# Mutating a nanobody against HDDC2

Target, the 5'-deoxynucleotidase HDDC2 from Rhabditida: MTVNGVMELLSALDSLKHLKRTGWIKMGVPEPETVACHMYRMAVLAMSLEGQIEGLDVGRTVTMSLVHDLAEAIVGDITPYCSISTEEKHDLENKACTIAIHKIAAYVPMAAVGEQWIEQWKEYEAQETLEAKVVKHLDKFDMVAQAFEYERKYGLDLEQFFESTKTAFTIAPFVEWDRELRIRRDLWLQRKQ

Starting nanobody, numbered sequentially along its chain: QVQLQESGGGLVQAGGSLRLSCAASEHGGRILQVGWFRQAPGKEREFVAAIIVIVELPYYADSVKGRFTISRDNAKRTQYLQMSSLKPEDTAVYYCAAEATDPDGSRAEAEIYWGQGTQVTVSS

A model of the two together, with the target as the first chain:
Amino acid sequence: MTVNGVMELLSALDSLKHLKRTGWIKMGVPEPETVACHMYRMAVLAMSLEGQIEGLDVGRTVTMSLVHDLAEAIVGDITPYCSISTEEKHDLENKACTIAIHKIAAYVPMAAVGEQWIEQWKEYEAQETLEAKVVKHLDKFDMVAQAFEYERKYGLDLEQFFESTKTAFTIAPFVEWDRELRIRRDLWLQRKQ
Amino acid sequence: QVQLQESGGGLVQAGGSLRLSCAASEHGGRILQVGWFRQAPGKEREFVAAIIVIVELPYYADSVKGRFTISRDNAKRTQYLQMSSLKPEDTAVYYCAAEATDPDGSRAEAEIYWGQGTQVTVSS
């Protein structure tokens, strides 16, 4: 069963490698990044935080960055074809993702490791620990950095991503990262005009 | 390409029951969701029920909750819609649907495949 479990895990991860992020599709990005690409850059940025945030478990932050979207990728995007309320959609997605993370974890050869993935997914969803909050910061920063890249590459107007995250960054390195990114964007926008 | 074939429609009196079936052809991709939609004359196609396949989780439109049950036999690639306590308002063409990934792997986005539809008529 361990080998069969790994084959199922490969199949689920293949979904992440090919699943384009819905936010970019909606904005008309011609070649949008996949969920796996987003998670990879989050994990690498998490690694770069070693020594930068007092009390941060960097290893846990890296692992959580990779685990936090696993369930969502294999559940898929429920929205486009269903006429259910926003509240019902949220409850359904949470329930589906909870079941999915347990199924994914069961594919992991060592049960204790699978349980760690579930606990880290739950920790991320709860948004109570420093690590979970840092992963949320990584998620939002990666998004705005990607939006700026797409504005430069495709000439798209992606201001909404910068407006929706205006107050999202409250942890020291991210405050400075966000400030610098927006300064560079302002300069670029001035040159375009 | 996923091909879907519905069966089980017909005429039934109010308060009655019907069971719809939909069989899916084999394909190279992965089925993410399967479901049922309906379209009454002069109306837009509306959602009825679906299952998120990997987690076997059904969900329903408010108008059919408690009266309709969706189920799936994964081995047979067949989903069912058990309709109970039928009302004249349930009269519609019922369409089977499947959300699946591209079988050849050249496209990353899932697509929705539709059946041909089966008529359900509920008389008072």
């Amino acid at each position: 069963m361990t080998v069969n479990g790994v084959m199922e895990l490969l199949s689920a991860l293949d979904s992440l490698k090919h699943l384009k992020r819905t936010g970019w599709i909606k904005m008309g990005v011609p070649e949008p990044e996949t969920v796996a690409c987003h998670m990879y850059r989050m994990a690498v940025l998490a690694m770069s935080l070693e020594g930068q945030i007092e009390g941060l478990d960097v290893g846990r932050t890296v692992t959580m960055s990779l685990v936090h979207d696993l369930a969502e990728a294999i559940v898929g995007d429920i929205t486009p074809y269903c006429s259910i309320s926003t509240e019902e959609k949220h409850d359904l997605e949470n329930k589906a993702c909870t079941i999915a993370i347990h199924k994914i974890a069961a594919y992991v050869p060592m049960a204790a490791v699978g349980e760690q993935w579930i606990e880290q997914w739950k920790e991320y969803e709860a948004q109570e620990t420093l690590e979970a909050k840092v992963v949320k910061h990584l998620d939002k920063f990666d998004m705005v950095a990607q939006a700026f890249e797409y504005e430069r590459k495709y000439g798209l107007d992606l201001e909404q991503f910068f407006e929706s995250t205006k107050t999202a960054f409250t942890i020291a390195p991210f405050v400075e990262w966000d400030r610098e990114l927006r300064i560079r964007r302002d300069l670029w926008l001035q040159r375009k005009q | 390409q996923v091909q879907l074939q519905e069966s089980g429609g017909g005429l039934v009196q109010a308060g009655g029951s019907l069971r719809l079936s939909c069989a899916a052809s084999e394909h190279g991709g992965r089925i993410l969701q399967v479901g049922w939609f309906r379209q009454a004359p002069g109306k837009e196609r509306e959602f009825v029920a679906a299952i998120i396949v990997i987690v076997e989780l059904p969900y329903y439109a408010d108008s059919v909750k408690g009266r309709f049950t969706i189920s799936r036999d994964n081995a047979k690639r067949t989903q069912y819609l058990q309709m109970s306590s039928l009302k004249p308002e349930d009269t519609a063409v019922y369409y089977c649907a499947a959300e699946a990934t591209d079988p050849d792997g050249s496209r990353a986005e899932a697509e929705i495949y539709w059946g041909q539809g089966t008529q359900v008529t509920v008389s008072s």

Every structure and binding effect described here is a computational prediction, not a measurement.

## R30->G and L57->I

The binder's R30 in CDR1 grazes target I74, while L57 in CDR2 rests against target L92, K95, A96 and I99. What do glycine and isoleucine do in their places?

Prediction: Binding is expected to weaken, and no reliable pose emerges. Isoleucine's branching may fit that helix less well, though glycine could also loosen CDR1. The starting design remains the current lead.

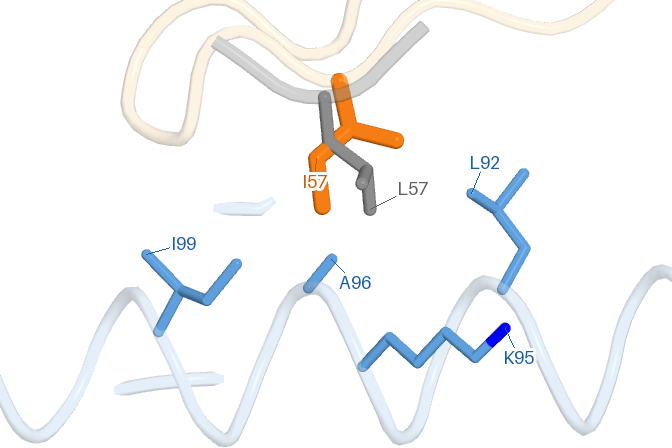
L57->I beside target L92, K95, A96 and I99, with the old side chain gray, the new one orange and target residues blue. Only one of the repeated predictions is pictured each time, with dashes for its possible hydrogen bonds; the text counts only contacts that most of the models share.

## I52->V, Y59->F and E99->D

In CDR2, I52 contacts target I78 and L92, and Y59 also meets L92. CDR3's E99 brushes target Y81. How does trimming all three play out?

Prediction: Modelled binding is about the same, so the lead stays. V52 loses packing while F59 reaches target I78, C82 and L92, and binder Q33 gains a hydrogen bond to the target's D77 backbone. Gains and losses may cancel.

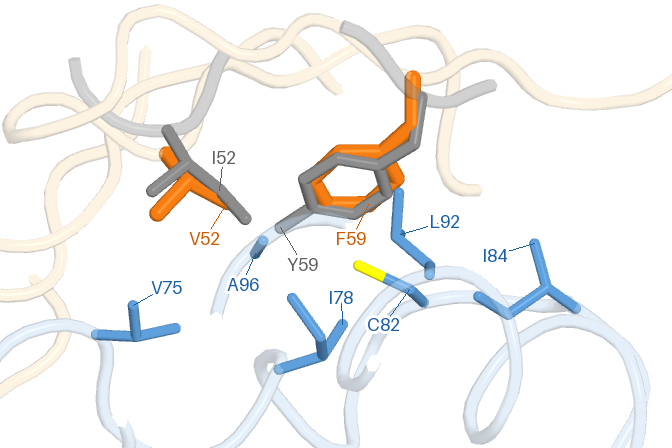
Y59->F and I52->V among target V75, I78, C82 and L92.

## V55->D, Y59->I and A108->Q

CDR2's V55 sits against target A96, I99 and A100, and Y59 against target L92. CDR3's A108 has no stable partner. What follows from aspartate, isoleucine and glutamine here?

Prediction: The variant is predicted to bind far more weakly and cannot be placed with confidence. Burying a charge against a nonpolar patch is a likely cost, as is losing the ring at 59.

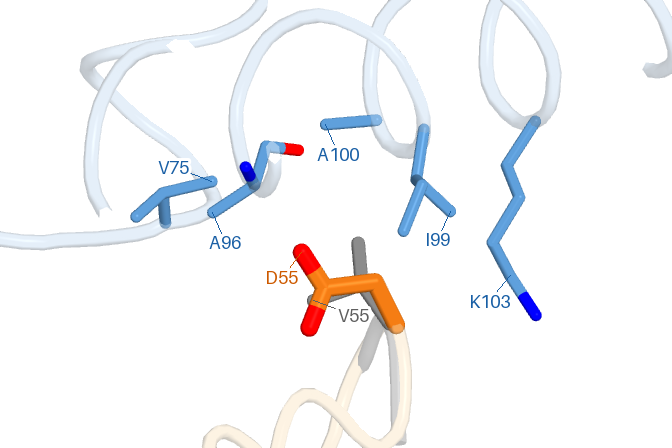
V55->D laid onto the earlier design's pose, near target A96, I99 and A100.

## L32->V and I52->F

CDR1's L32 makes no lasting contact, whereas I52 lies against target I78 and L92. Do a smaller residue at 32 and a ring at 52 matter?

Prediction: Computed binding hardly changes, and neither mutation is kept. F52 covers target V75, I78 and A96. Binder Q33 gains a hydrogen bond to target D77 as I54 loses its own to target K103, perhaps an even trade.

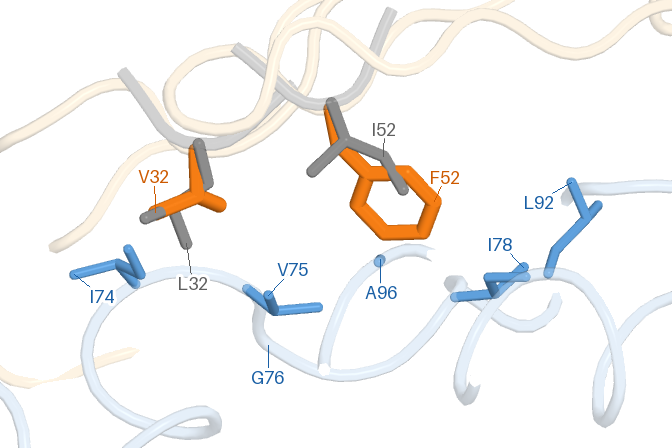
I52->F and L32->V with target I74, V75, I78 and A96.

## Q33->F, I52->T and E99->R

CDR1's Q33 skims target I78, I52 contacts target I78 and L92, and E99 grazes target Y81. How does the site receive a ring, a hydroxyl and a reversed charge?

Prediction: Together they are predicted to diminish binding sharply, leaving no trustworthy pose. Threonine may be too polar for its hydrophobic neighbours, but the three effects cannot be separated.

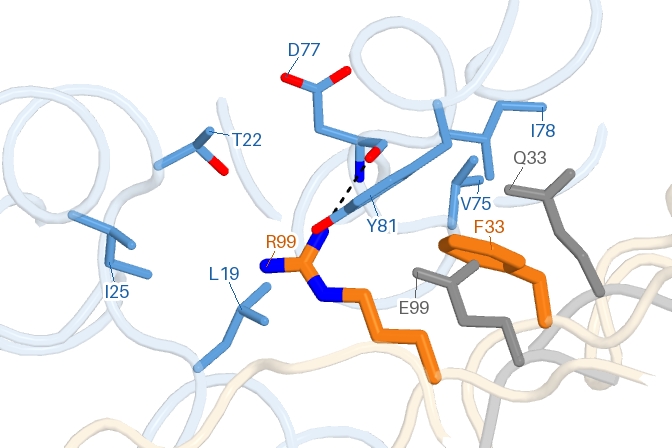
Q33->F and E99->R near target D77, I78 and Y81.

## R30->Q, Q33->M and A108->L

The binder's R30 and Q33 lightly touch target I74 and I78 respectively, and A108 has no steady contact. What if they become glutamine, methionine and leucine?

Prediction: Modelled binding weakens. M33 settles against target I78 and Y81, while Q30 grazes target S15 and L108 target I25. These contacts do not explain the decline.

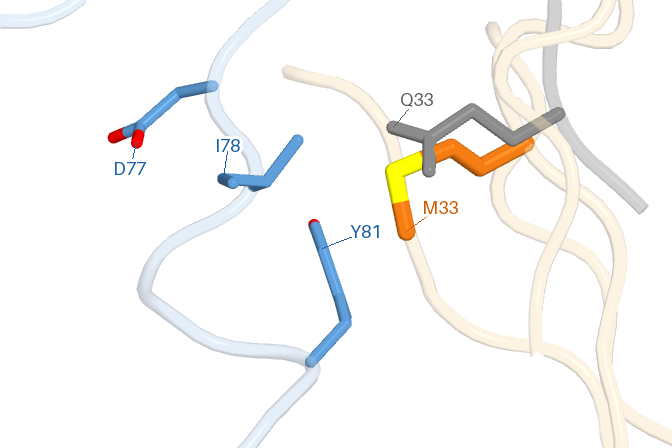
Q33->M beside target D77, I78 and Y81.

## I54->W and E109->G

CDR2's I54 contacts target I74 and forms a backbone hydrogen bond to target K103. CDR3's E109 just reaches target I25. What comes of enlarging the first and removing the second side chain?

Prediction: The pair is predicted to boost binding, and this variant becomes the current lead. W54 keeps the hydrogen bond and spreads across target I74, A100, K103, I104 and Y107. G109 only skims target K20 and I25, so the broad indole ring is the likelier contributor, although it is not tested alone.

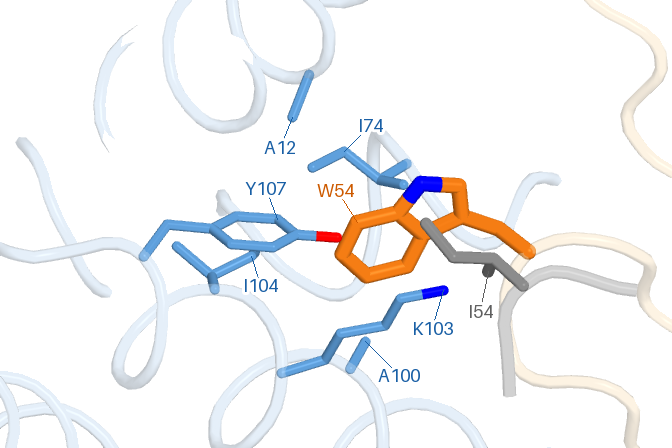
I54->W among target I74, A100, K103, I104 and Y107.

## Q33->E and W54->G

In the current lead, Q33 hydrogen-bonds to the target's D77 backbone, and W54 covers the patch around target I104. How do glutamate and glycine compare?

Prediction: This variant is expected to bind more weakly. G54 retains the backbone bond to target K103 but none of the ring's packing. Binder E33, F47 and A50 pick up contacts with target Y81, apparently too little to compensate.

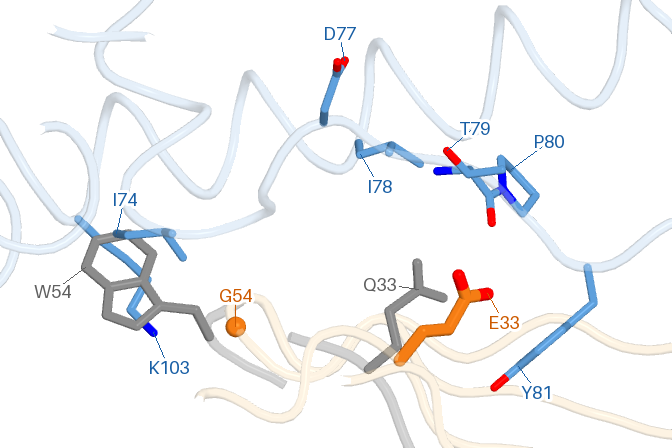
W54->G and Q33->E with target I74, D77, Y81 and K103.

## L32->N, I52->F and L57->F

The lead's L32 brushes target I74 and V75, I52 contacts target I78, and L57 meets target L92, K95 and A96. What do an asparagine and two phenylalanines bring?

Prediction: Binding is predicted to tighten, and all three mutations carry forward. F52 adds target V75 and A96, F57 adds target I99, and binder F47 and Y59 reach target I84. N32 stays peripheral. The rings probably fill the hydrophobic surface better, but F52 appeared earlier without a gain, so any benefit from it may depend on its neighbours.

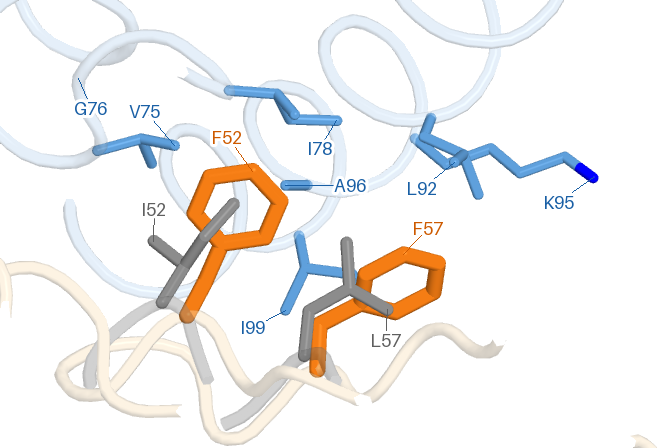
I52->F and L57->F against target V75, I78, L92, A96 and I99.

## Q33->E, F52->L and W54->G

The binder's Q33 bonds to target D77, F52 covers target V75, I78 and A96, and W54 lies over target I104 and its neighbours. What happens with an acid at 33 and both rings replaced?

Prediction: Computed binding falls steeply, with no dependable pose. Stripping so much nonpolar surface from CDR2 plausibly undermines its grip.

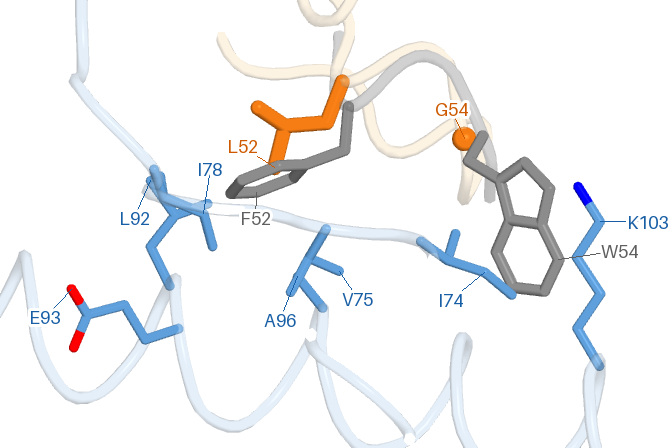
W54->G and F52->L near target I74, V75, I78, A96 and K103.

## F52->L, Y59->R and G105->F

The lead's F52 meets target V75, I78 and A96, and Y59 target I78, I84 and L92. CDR3's G105 grazes target H18 and K20. What does exchanging two CDR2 rings for one in CDR3 do?

Prediction: It is predicted to diminish binding greatly. The pose shifts, L52 holds only target I78, R59 loses target I84, and F105 finds no stable partner. The CDR2 rings may help seat the whole binder.

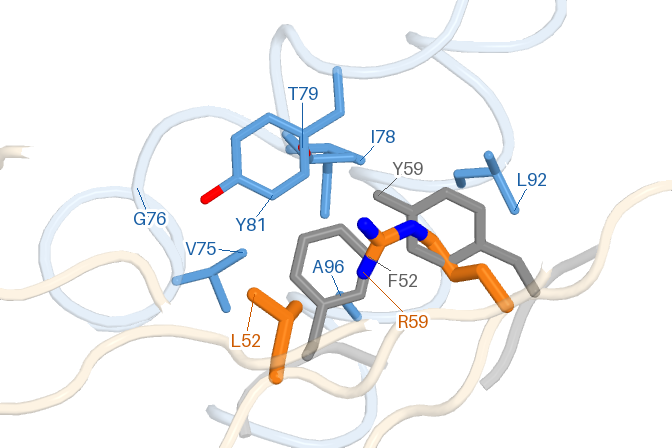
F52->L and Y59->R with target V75, I78, L92 and A96.

## R30->K, W54->G and G109->L

Binder R30 now rests on target S15, W54 occupies the patch around target I104, and G109 skims target I25. How do lysine, glycine and leucine fare?

Prediction: Much weaker binding is expected, and the pose is uncertain. Losing tryptophan is the likeliest cause, since each variant with G54 has fallen behind.

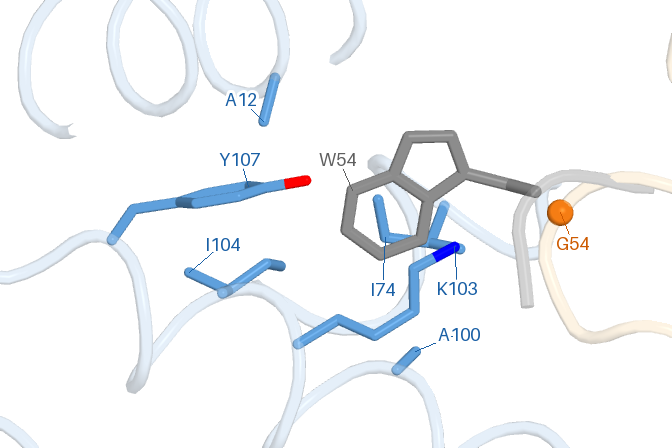
W54->G beside target I74, A100, K103, I104 and Y107.

## A50->W, F57->W and R107->N

CDR2's A50 has no steady contact, F57 lines target L92, K95, A96 and I99, and CDR3's R107 brushes target I25. What is the effect of two tryptophans and an asparagine?

Prediction: The variant is predicted to bind far more weakly. W57 reaches nothing new, W50 has no lasting contact, and N107 grazes target K20. Binder R30, F47 and Y59 lose target S15, I84 and I78 respectively, suggesting that the bulk disturbs the fit.

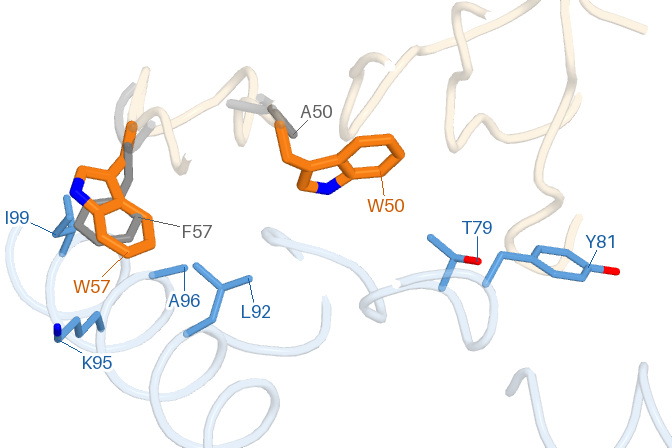
F57->W and A50->W near target Y81, L92, K95, A96 and I99.

## Q33->I, W54->Y and R107->W

The lead's Q33 bonds to target D77, W54 spans target I74, A100, K103, I104 and Y107, and R107 skims target I25. Where do isoleucine, tyrosine and tryptophan take the design?

Prediction: Modelled binding drops sharply. Y54 keeps only target I74 and K103, I33 trades its hydrogen bond for packing, and framework K65 loses its salt bridge to target E88. These losses seem to outweigh W107's new hold on target K20.

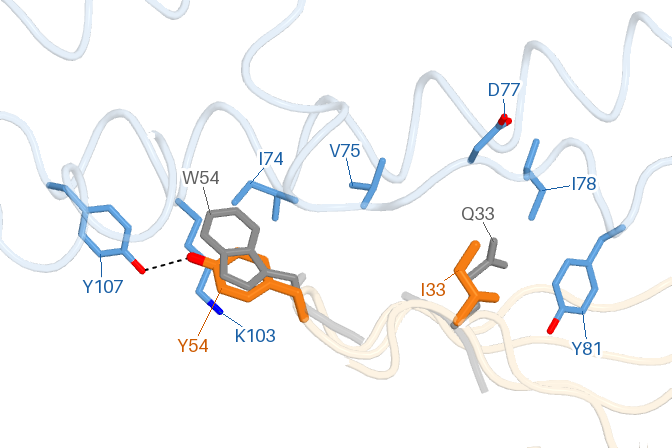
W54->Y and Q33->I with target I74, D77, I78, K103 and Y107.

## R30->S, N32->R and V34->A

Within CDR1, R30 contacts target S15, N32 grazes target I74 and V75, and V34 has no stable partner. What if the arginine moves to 32 while 30 and 34 shrink?

Prediction: The variant is predicted to bind more tightly and becomes the current lead. R32 lies along target L19 and G76 and hydrogen-bonds to the target's A73 backbone, while F52 gains target E93. Neither S30 nor A34 holds a contact, so arginine's long reach is the most plausible explanation.

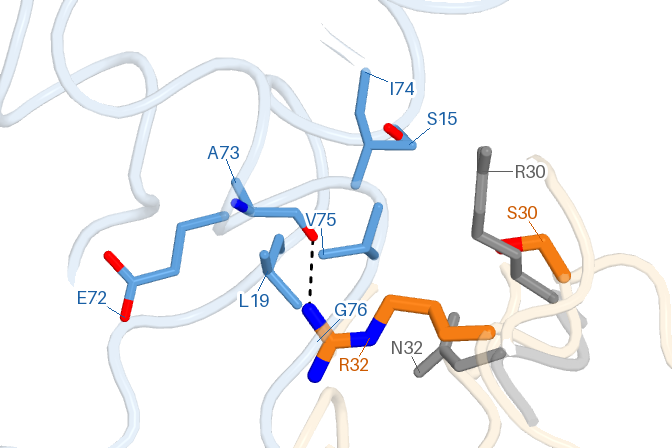
N32->R and R30->S among target S15, L19, A73 and G76.

## Y59->V and S106->Y

Binder Y59 rests against target I78, I84 and L92, while CDR3's S106 brushes target K20. What follows when 59 gives up a tyrosine and 106 acquires one?

Prediction: A large loss of binding is computed. V59 keeps only target L92, and Y106 still just grazes target K20. Valine is probably too short to bridge the hydrophobic residues that the ring covered.

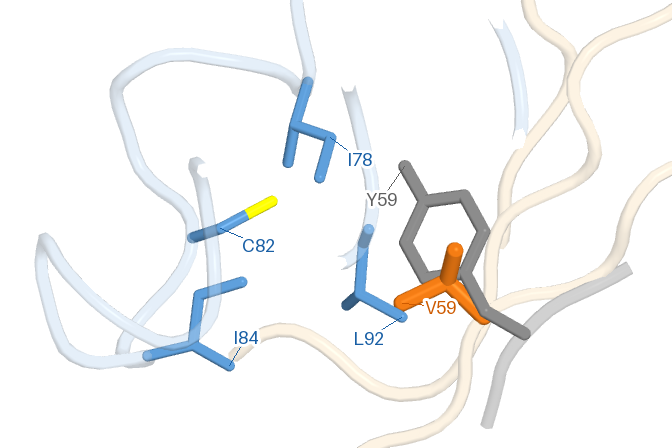
Y59->V beside target I78, C82, I84 and L92.

## P103->Q, D104->A and G105->S

In CDR3, P103 has no steady contact, D104 skims target K20, and G105 target H18 and K20. Does rewriting this stretch make a difference?

Prediction: Expected binding is essentially unchanged, and the lead stays. Q103 brushes target D14 and H18, while A104 and S105 hold no contact. This stretch appears to contribute little.

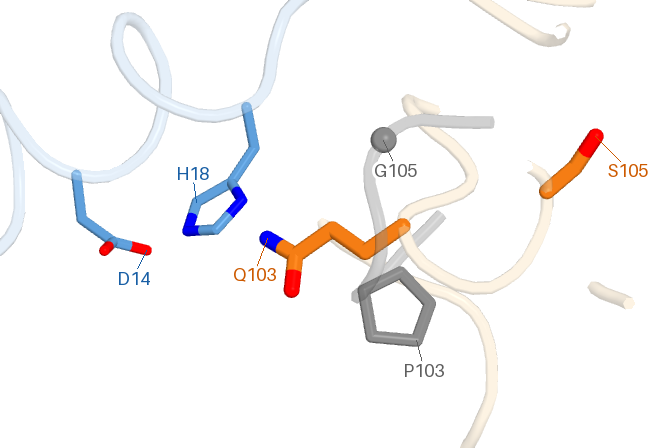
G105->S and P103->Q near target D14 and H18, with the old binder laid onto the new pose.

## Q33->E and P103->L

The binder's Q33 hydrogen-bonds to the target's D77 backbone, and P103 has no lasting partner. What do glutamate and leucine change?

Prediction: They are predicted to diminish binding greatly. E33 bonds to the backbone of target D77 and I78, and binder E99 and Y59 gain contacts, yet F52 loses target I78 and E93, and V55 loses target V75. An acid near target D77 may be unfavorable and may pull CDR2 out of place.

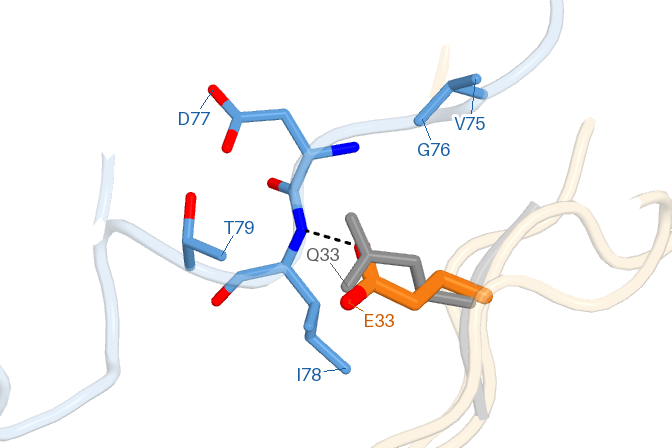
Q33->E with target G76, D77, I78 and T79.

## What the predictions favor

The best design carries R30->S, L32->R (by way of asparagine), V34->A, I52->F, I54->W, L57->F and E109->G. It is predicted to bind far more tightly than the start, with a confidently modelled interface.

Final sequence: QVQLQESGGGLVQAGGSLRLSCAASEHGGSIRQAGWFRQAPGKEREFVAAIFVWVEFPYYADSVKGRFTISRDNAKRTQYLQMSSLKPEDTAVYYCAAEATDPDGSRAGAEIYWGQGTQVTVSS

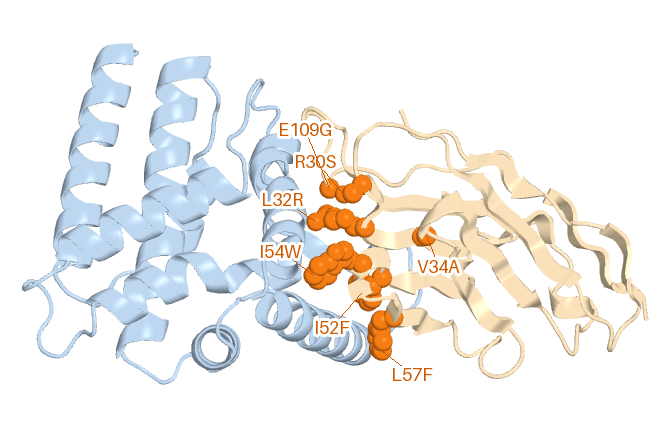
The final complex, with the target pale blue, the binder pale orange and side chains that differ from the start as orange spheres.

The predictions favor a hydrophobic, largely aromatic CDR2. That means tryptophan at 54 for the patch around target I104, phenylalanine at 52 over target V75 and I78, and valine at 55 and phenylalanine at 57 along the helix bearing target A96 and I99. Position 59 suits a ring spanning target I78 and L92.

In CDR1, they favor arginine at 32 and neutral glutamine at 33, both bonding to target backbone. Binder F37 and I112 support the interface at target Y81, F47 at target C82 and I84, and K65 through a salt bridge with target E88.

Because the mutations come in groups, individual roles remain inferences. Still, the predictions argue against shrinking 54, removing the ring at 59, putting an acid at 33 or 55, or crowding 50 and 57 with tryptophans. Extra contacts elsewhere do not appear to repay a loss of CDR2 packing.